The binder covered an exposed strand of the protein-export chaperone SecB from Apilactobacillus, together with a neighbouring loop and parts of nearby helices. The strand offered backbone hydrogen bonds, while the surface beside it was largely hydrophobic.

Target sequence: MTNNSPIDYIDFINYNVNSFEYRRNNKLKKSIANNLRVENKFQANIYFSIKKSNEALINIKAEIGGLERQDSPFILSVDLSGAFKFSFNKGDFSDEQKYNALKEKLSTDGNNLMFPYVRTLISELTLKSNMFPSCVLPIVDFAKLLKDKGKIEYFNLDNKD

Starting binder, a 63-residue minibinder: SRRRRQIEAWAQELLAQVPPGLNYEIPFGDLSVAVENDARGRRVARIVYEEDGERYELEVPKQ

Modelled complex:
Amino acid sequence: MTNNSPIDYIDFINYNVNSFEYRRNNKLKKSIANNLRVENKFQANIYFSIKKSNEALINIKAEIGGLERQDSPFILSVDLSGAFKFSFNKGDFSDEQKYNALKEKLSTDGNNLMFPYVRTLISELTLKSNMFPSCVLPIVDFAKLLKDKGKIEYFNLDNKD
Amino acid sequence: SRRRRQIEAWAQELLAQVPPGLNYEIPFGDLSVAVENDARGRRVARIVYEEDGERYELEVPKQ
Repeated sequence: MTNNSPIDYIDFINYNVNSFEYRRNNKLKKSIANNLRVENKFQANIYFSIKKSNEALINIKAEIGGLERQDSPFILSVDLSGAFKFSFNKGDFSDEQKYNALKEKLSTDGNNLMFPYVRTLISELTLKSNMFPSCVLPIVDFAKLLKDKGKIEYFNLDNKD
Repeated sequence: SRRRRQIEAWAQELLAQVPPGLNYEIPFGDLSVAVENDARGRRVARIVYEEDGERYELEVPKQ
């Protein structure tokens, strides 16, 4: 039985920083210290409930830089979570199309709503090192970046019961 | 385009923070930036990005 419109909204409530750690890279060689490279890695974990609450928590983990390359100045690890509410008719939870549309909406809109906070936190924390240029991430479609890298995982909390 | 203008503004922020004599590279998904000197010795940000399956290249001089 087909029915009902797709989700109408996703509403961002707030976010929290769960942890961060900054460490200079002791392997940085003086001979290449004028040619620095800062790689970036991200993971998004989306926890959501339909049966109880129409709520989601989107956790973003980022690693900026690293300790493996000799041209990396530092590593910064950050972990933050955003809380969201969304519309979804719980009678539709067994409708595969509507369920997948919810997941797509959460990942697209949710991750893109999170990105300004991720970007700002990274910029502020790398600036505080006062040794290397602040890592100011470019403005991009963050959800697409995560999706293209296969870095989005979903956890339906309703299934835990 | 709107994305191009956003990238150019971001590039000026990065250029303002990278000291002279430092080359600084940030690969980031389908976008990469390298701060370096151009042939005249001027500081520039070289940006490569993709949009809708097409590749774009920008050179943004420090202002």

All structures here were computed, and the outcomes reflect predicted interface scores, not measured affinities.

At the start, the binder's first strand paired with target N34 and L36 through N23, and with target L36 and V38 through E25. Binder F28 lay among hydrophobic target residues including F42, F115 and L137, and W10 reached from the first helix to target V136, L137 and P138. Every swap below is in the binder, and "the reference" means the best design up to that point.

## Design 1: L14V+Y24F+I26A

With L14V+Y24F+I26A, predicted binding was reduced. On the first strand, Y24 had rested against target L36, V38 and P133 and hydrogen-bonded to the P133 backbone. Phenylalanine, lacking the hydroxyl, lost that bond and touched target V38 and F132 instead. Neighbouring A26 leaned on target V38, and helix position 14 had no steady contact either way. The missing hydroxyl was a plausible cause, though not an isolated one.

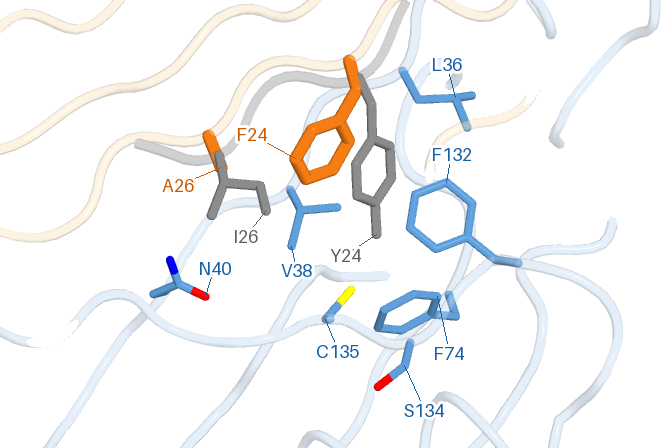
Y24F and I26A near target L36, V38, F132 and C135, with old side chains in gray, new ones in orange and target residues in blue. Only one of the repeated predictions is pictured each time, with dashes for its possible hydrogen bonds; the discussion ignores those that don't recur across predictions.

## Design 2: Q17M+Y24E+P27K

Q17M+Y24E+P27K was less likely to bind, by the model. In the helix, M17 traded a hydrogen bond to the target S134 backbone for packing on S134 and V136. E24 retained only target L36 from the tyrosine's partners. K27 added strand pairing with target V38 and N40, but brought a positive charge near R37. Losing the ring and adding repulsion may both have hurt.

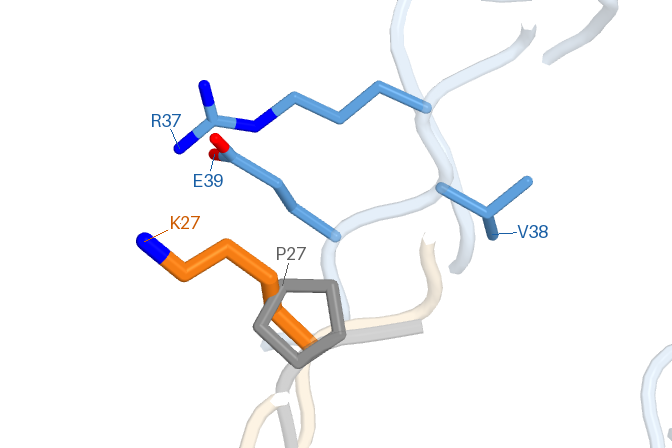
P27K beside target R37, V38 and E39.

## Design 3: E25L

E25L was predicted to be tolerated, ranking about level with the reference. Leucine gave up the salt bridge to target R37 but still lay against that residue and preserved the backbone bonds to L36 and V38. The charge therefore appeared dispensable, as is common for exposed salt bridges that compete with water.

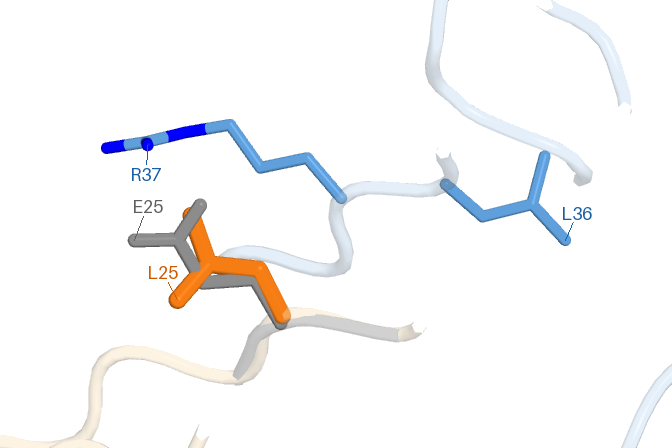
E25L next to target L36 and R37.

## Design 4: L14F

Predicted binding was essentially unchanged by L14F. The leucine had no steady target contact, and the larger ring only grazed target S134, suggesting that this helix position lay at the margin of the interface.

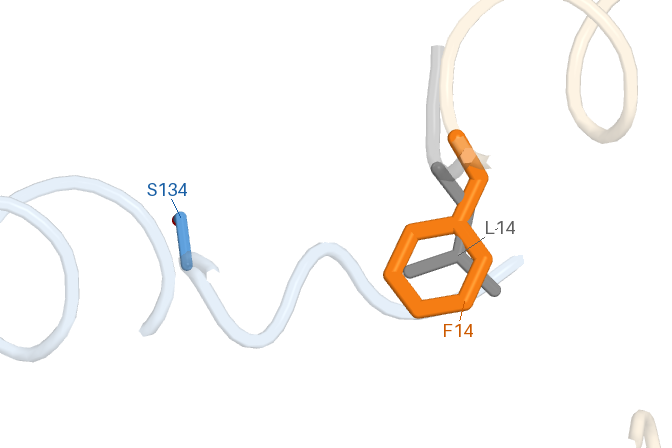
L14F and target S134.

## Design 5: Q17I+E25Y

Q17I+E25Y was superior by the score and became the reference. I17 packed against target S134 in place of glutamine's hydrogen bond. Y25 lost the salt bridge but maintained the strand pairing and contact with target R37. Both new residues may have offered useful nonpolar surface, but their contributions could not be separated.

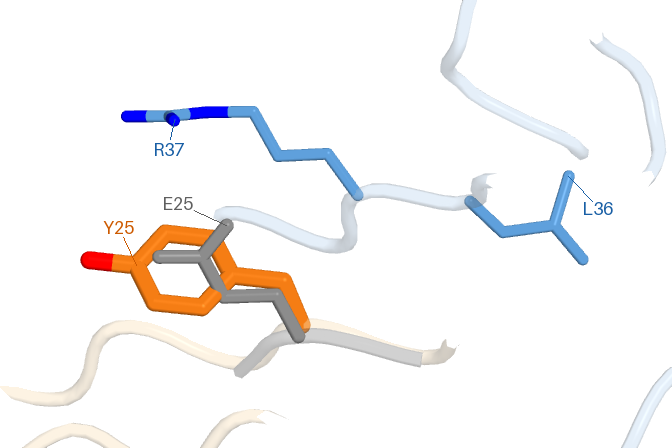
E25Y alongside target L36 and R37.

## Design 6: W10F+Y24D

W10F+Y24D was predicted to be severely damaging. The model could not place the binder with confidence, so only the old contacts offered clues. W10 had covered target L137 and P138 and hydrogen-bonded to the V136 backbone, which a phenylalanine side chain cannot do. D24 replaced a well-packed ring with a short, charged group. Either loss could have been responsible.

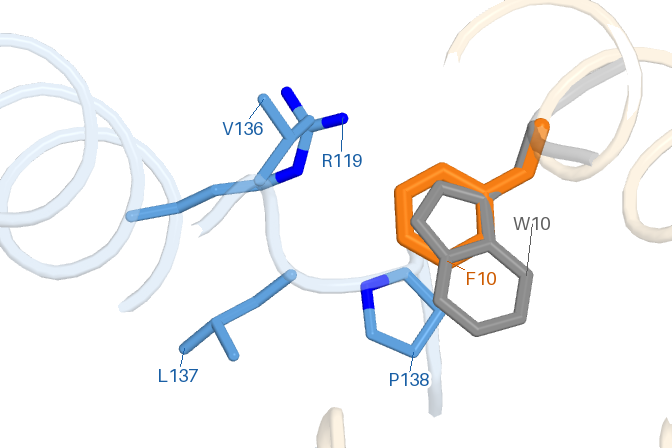
W10F near target R119, V136, L137 and P138, with the variant laid onto the earlier pose.

## Design 7: Y24D+Y25Q+I26F

Predicted binding fell sharply with Y24D+Y25Q+I26F, and no reliable arrangement emerged. These consecutive strand residues had contacted target L36, V38 and P133 (Y24), R37 (Y25) and C135 (I26). Y24D was shared with the previous design, making a charge on this hydrophobic patch a suspect, although the bulkier F26 might also have fitted poorly.

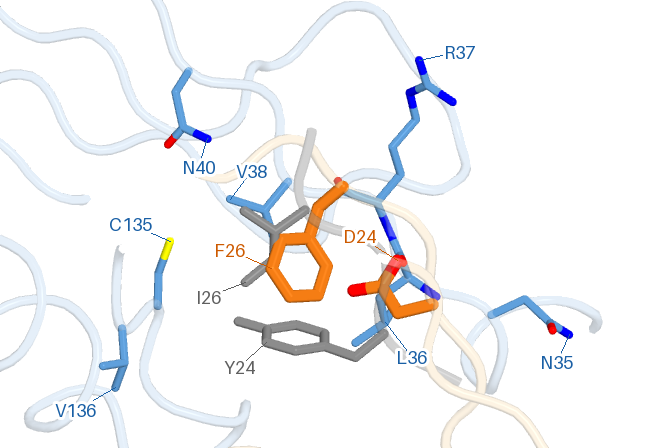
Y24D and I26F near target L36, V38, N40 and C135, with the variant laid onto the earlier pose.

## Design 8: L22A+D30E

L22A+D30E was inferior by the score. From the loop before the first strand, L22 had reached target N34, L36 and P133, whereas alanine only brushed N34. Loop residue D30 had sat near the like-charged target D148, and E30 had no steady contact. Lost leucine packing probably outweighed any relief of repulsion.

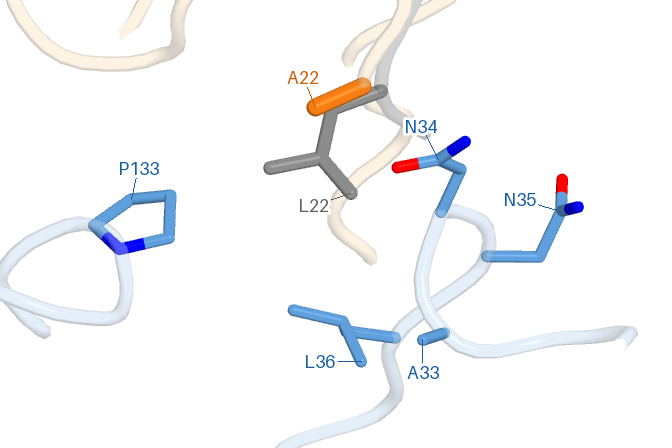
L22A near target N34, L36 and P133.

## Design 9: I17M

I17M left predicted binding about where it was. Isoleucine's packing on target S134 gave way to glancing contacts with P133, S134 and V136. This helix position seemed to accept either hydrophobic shape, and I17 stayed.

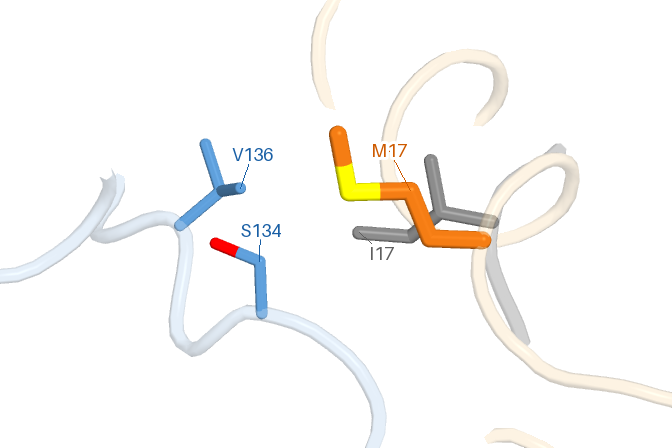
I17M beside target S134 and V136.

## Design 10: L14V+Y24F

The model rated L14V+Y24F less likely to bind. F24 touched target L36 and F132 but lost the tyrosine's contact with V38 and its hydrogen bond to P133. V14 lost a faint contact with target V136, and binder E13's salt bridge to target R119 disappeared. This echoed design 1 without I26A and again pointed toward the hydroxyl, though L14V was present both times.

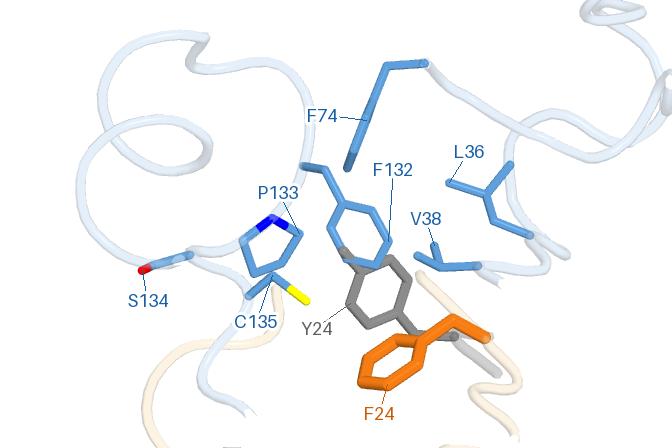
Y24F among target L36, V38, F132 and P133.

## Design 11: P27V

P27V improved predicted binding and was carried forward. Proline has no backbone NH to donate. Valine supplied one and paired with the backbones of target V38 and N40, while still resting on E39. Elsewhere, binder Q6 gained contact with target I139 and V140, and F28 exchanged target N40 for F142.

Extended strand pairing was the likely benefit. K27 had made the same bonds in design 2, but with a charge near target R37 and two accompanying swaps.

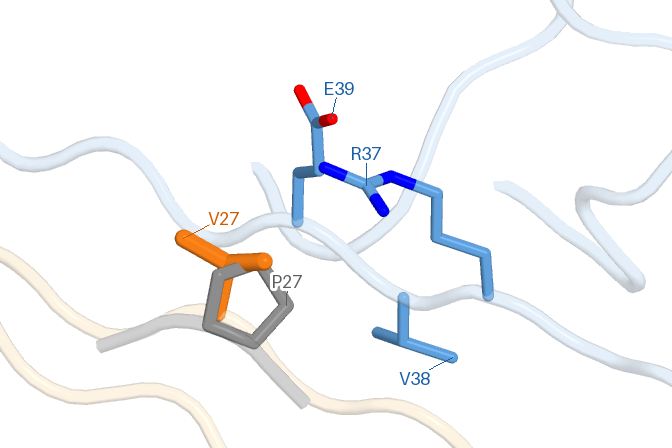
P27V along target R37, V38 and E39.

## Design 12: P19A+N23P

P19A+N23P was far less likely to bind, by the model, which found no dependable placement. Loop residue P19 had only skimmed target P133. N23, however, had paired with the backbones of target N34 and L36 and hydrogen-bonded to N35. Proline removed both its backbone NH and its polar side chain, making N23P the likelier cause.

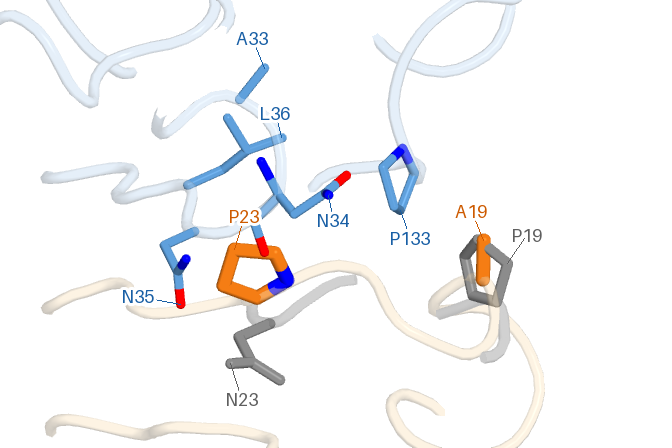
N23P and P19A near target N34, N35, L36 and P133, with the variant laid onto the earlier pose.

## Design 13: Y24G+Y25F

With Y24G+Y25F, predicted binding was greatly reduced and the binder's position became uncertain. Glycine removed the side chain that had covered target L36, V38 and P133, and its flexibility may have loosened the strand. F25 was a mild change at a position that had accepted leucine, so Y24G probably mattered more.

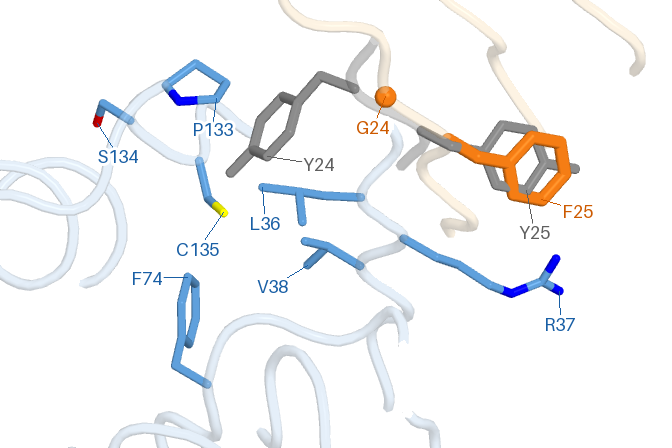
Y25F and Y24G near target L36, R37, V38 and P133.

## Design 14: E13Y+Y25L

E13Y+Y25L was predicted to be damaging. In the helix, Y13 still touched target V136 but could not form glutamate's salt bridge with R119. Binder Q6 and I17 also lost their target contacts. L25 preserved the strand pairing and packing on target R37, and leucine had been tolerated there earlier, so suspicion fell mainly on E13Y.

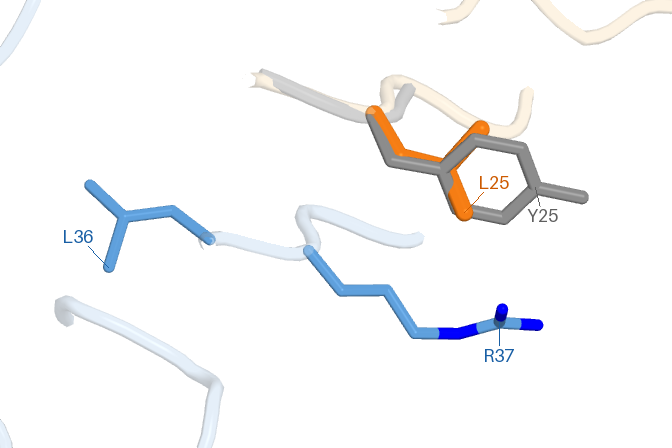
Y25L against target L36 and R37.

## Design 15: V18T+Y25E+A34L

V18T+Y25E+A34L was predicted to be advantageous and became the reference. E25 restored the salt bridge to target R37, and binder Y24 gained a hydrogen bond to the target S134 backbone. In the loop, T18 lost valine's contact with target P133. Binder position 34, on the second strand, had no steady target contact before or after. Given design 3, the salt bridge alone was a weak explanation, and the contacts did not settle which swap helped.

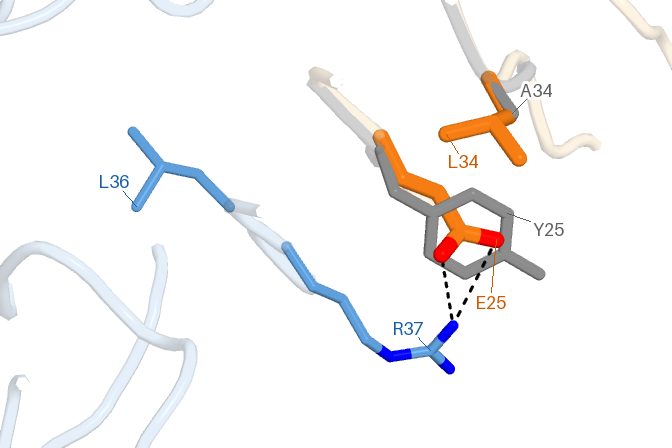
Y25E and A34L in the binder, with target L36 and R37.

## Design 16: E25P

E25P was far inferior by the score, and the binder shifted. P25 lost the backbone bond to target V38 and the salt bridge to R37, and now touched N34. Binder V27 paired with target L36, while N23 lost its backbone bond to target N34 and L22 lost contact with N34 and L36. Since leucine had been tolerated here without the salt bridge, proline probably acted through the backbone, pushing the strands out of register.

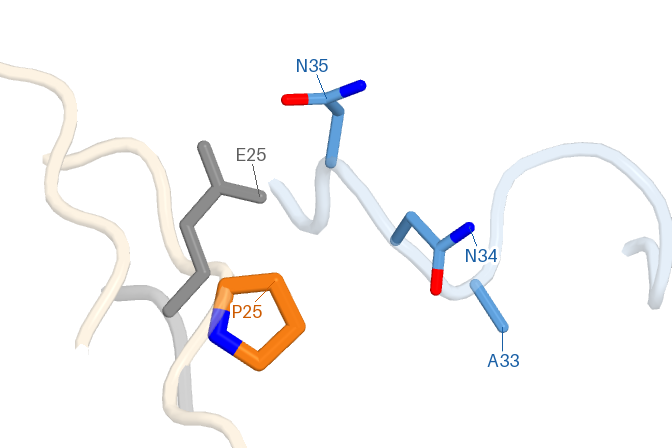
E25P near target A33, N34 and N35, with the old binder laid onto the new pose.

## The final design and what the target favored

Design 15 was the best overall, with a confidently modelled interface and predicted binding far better than at the start. It carried Q17I+V18T+P27V+A34L, with position 25 back at glutamate.

Final binder: SRRRRQIEAWAQELLAITPPGLNYEIVFGDLSVLVENDARGRRVARIVYEEDGERYELEVPKQ

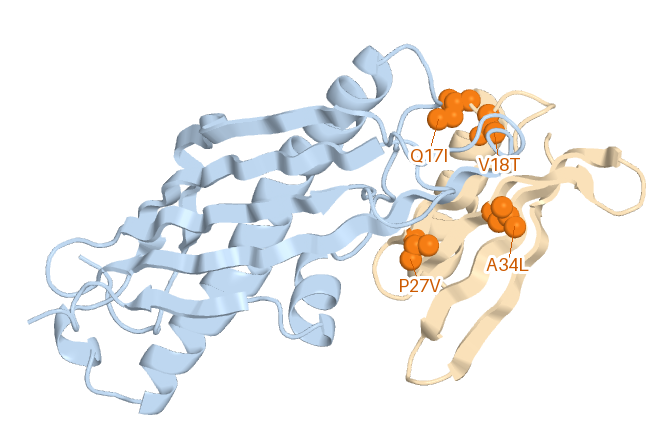
The whole final complex, with the target in pale blue, the binder in pale orange and side chains that differ from the start as orange spheres.

The predictions favored a binder strand paired continuously with target N34 through N40, using binder positions 23, 25 and 27. Proline was best avoided at all three, although position 23 was not tested alone. Valine suited position 27, where a positive charge near target R37 looked less promising. Position 25 accepted glutamate, leucine or tyrosine.

Beside the strand, the predictions favored tyrosine at binder position 24, with its ring on target L36, V38 and P133 and a hydrogen bond into the target loop. Every design that replaced it ranked lower, though always with other swaps. Similar combined evidence supported a sizeable hydrophobic residue at 22, tryptophan at 10 over target L137 and P138, and glutamate at 13 opposite target R119. Position 17 took isoleucine or methionine. Binder F28 and L31 covered the hydrophobic surface around target P138 and V140 but were never varied, so their importance rested on modelled contacts alone.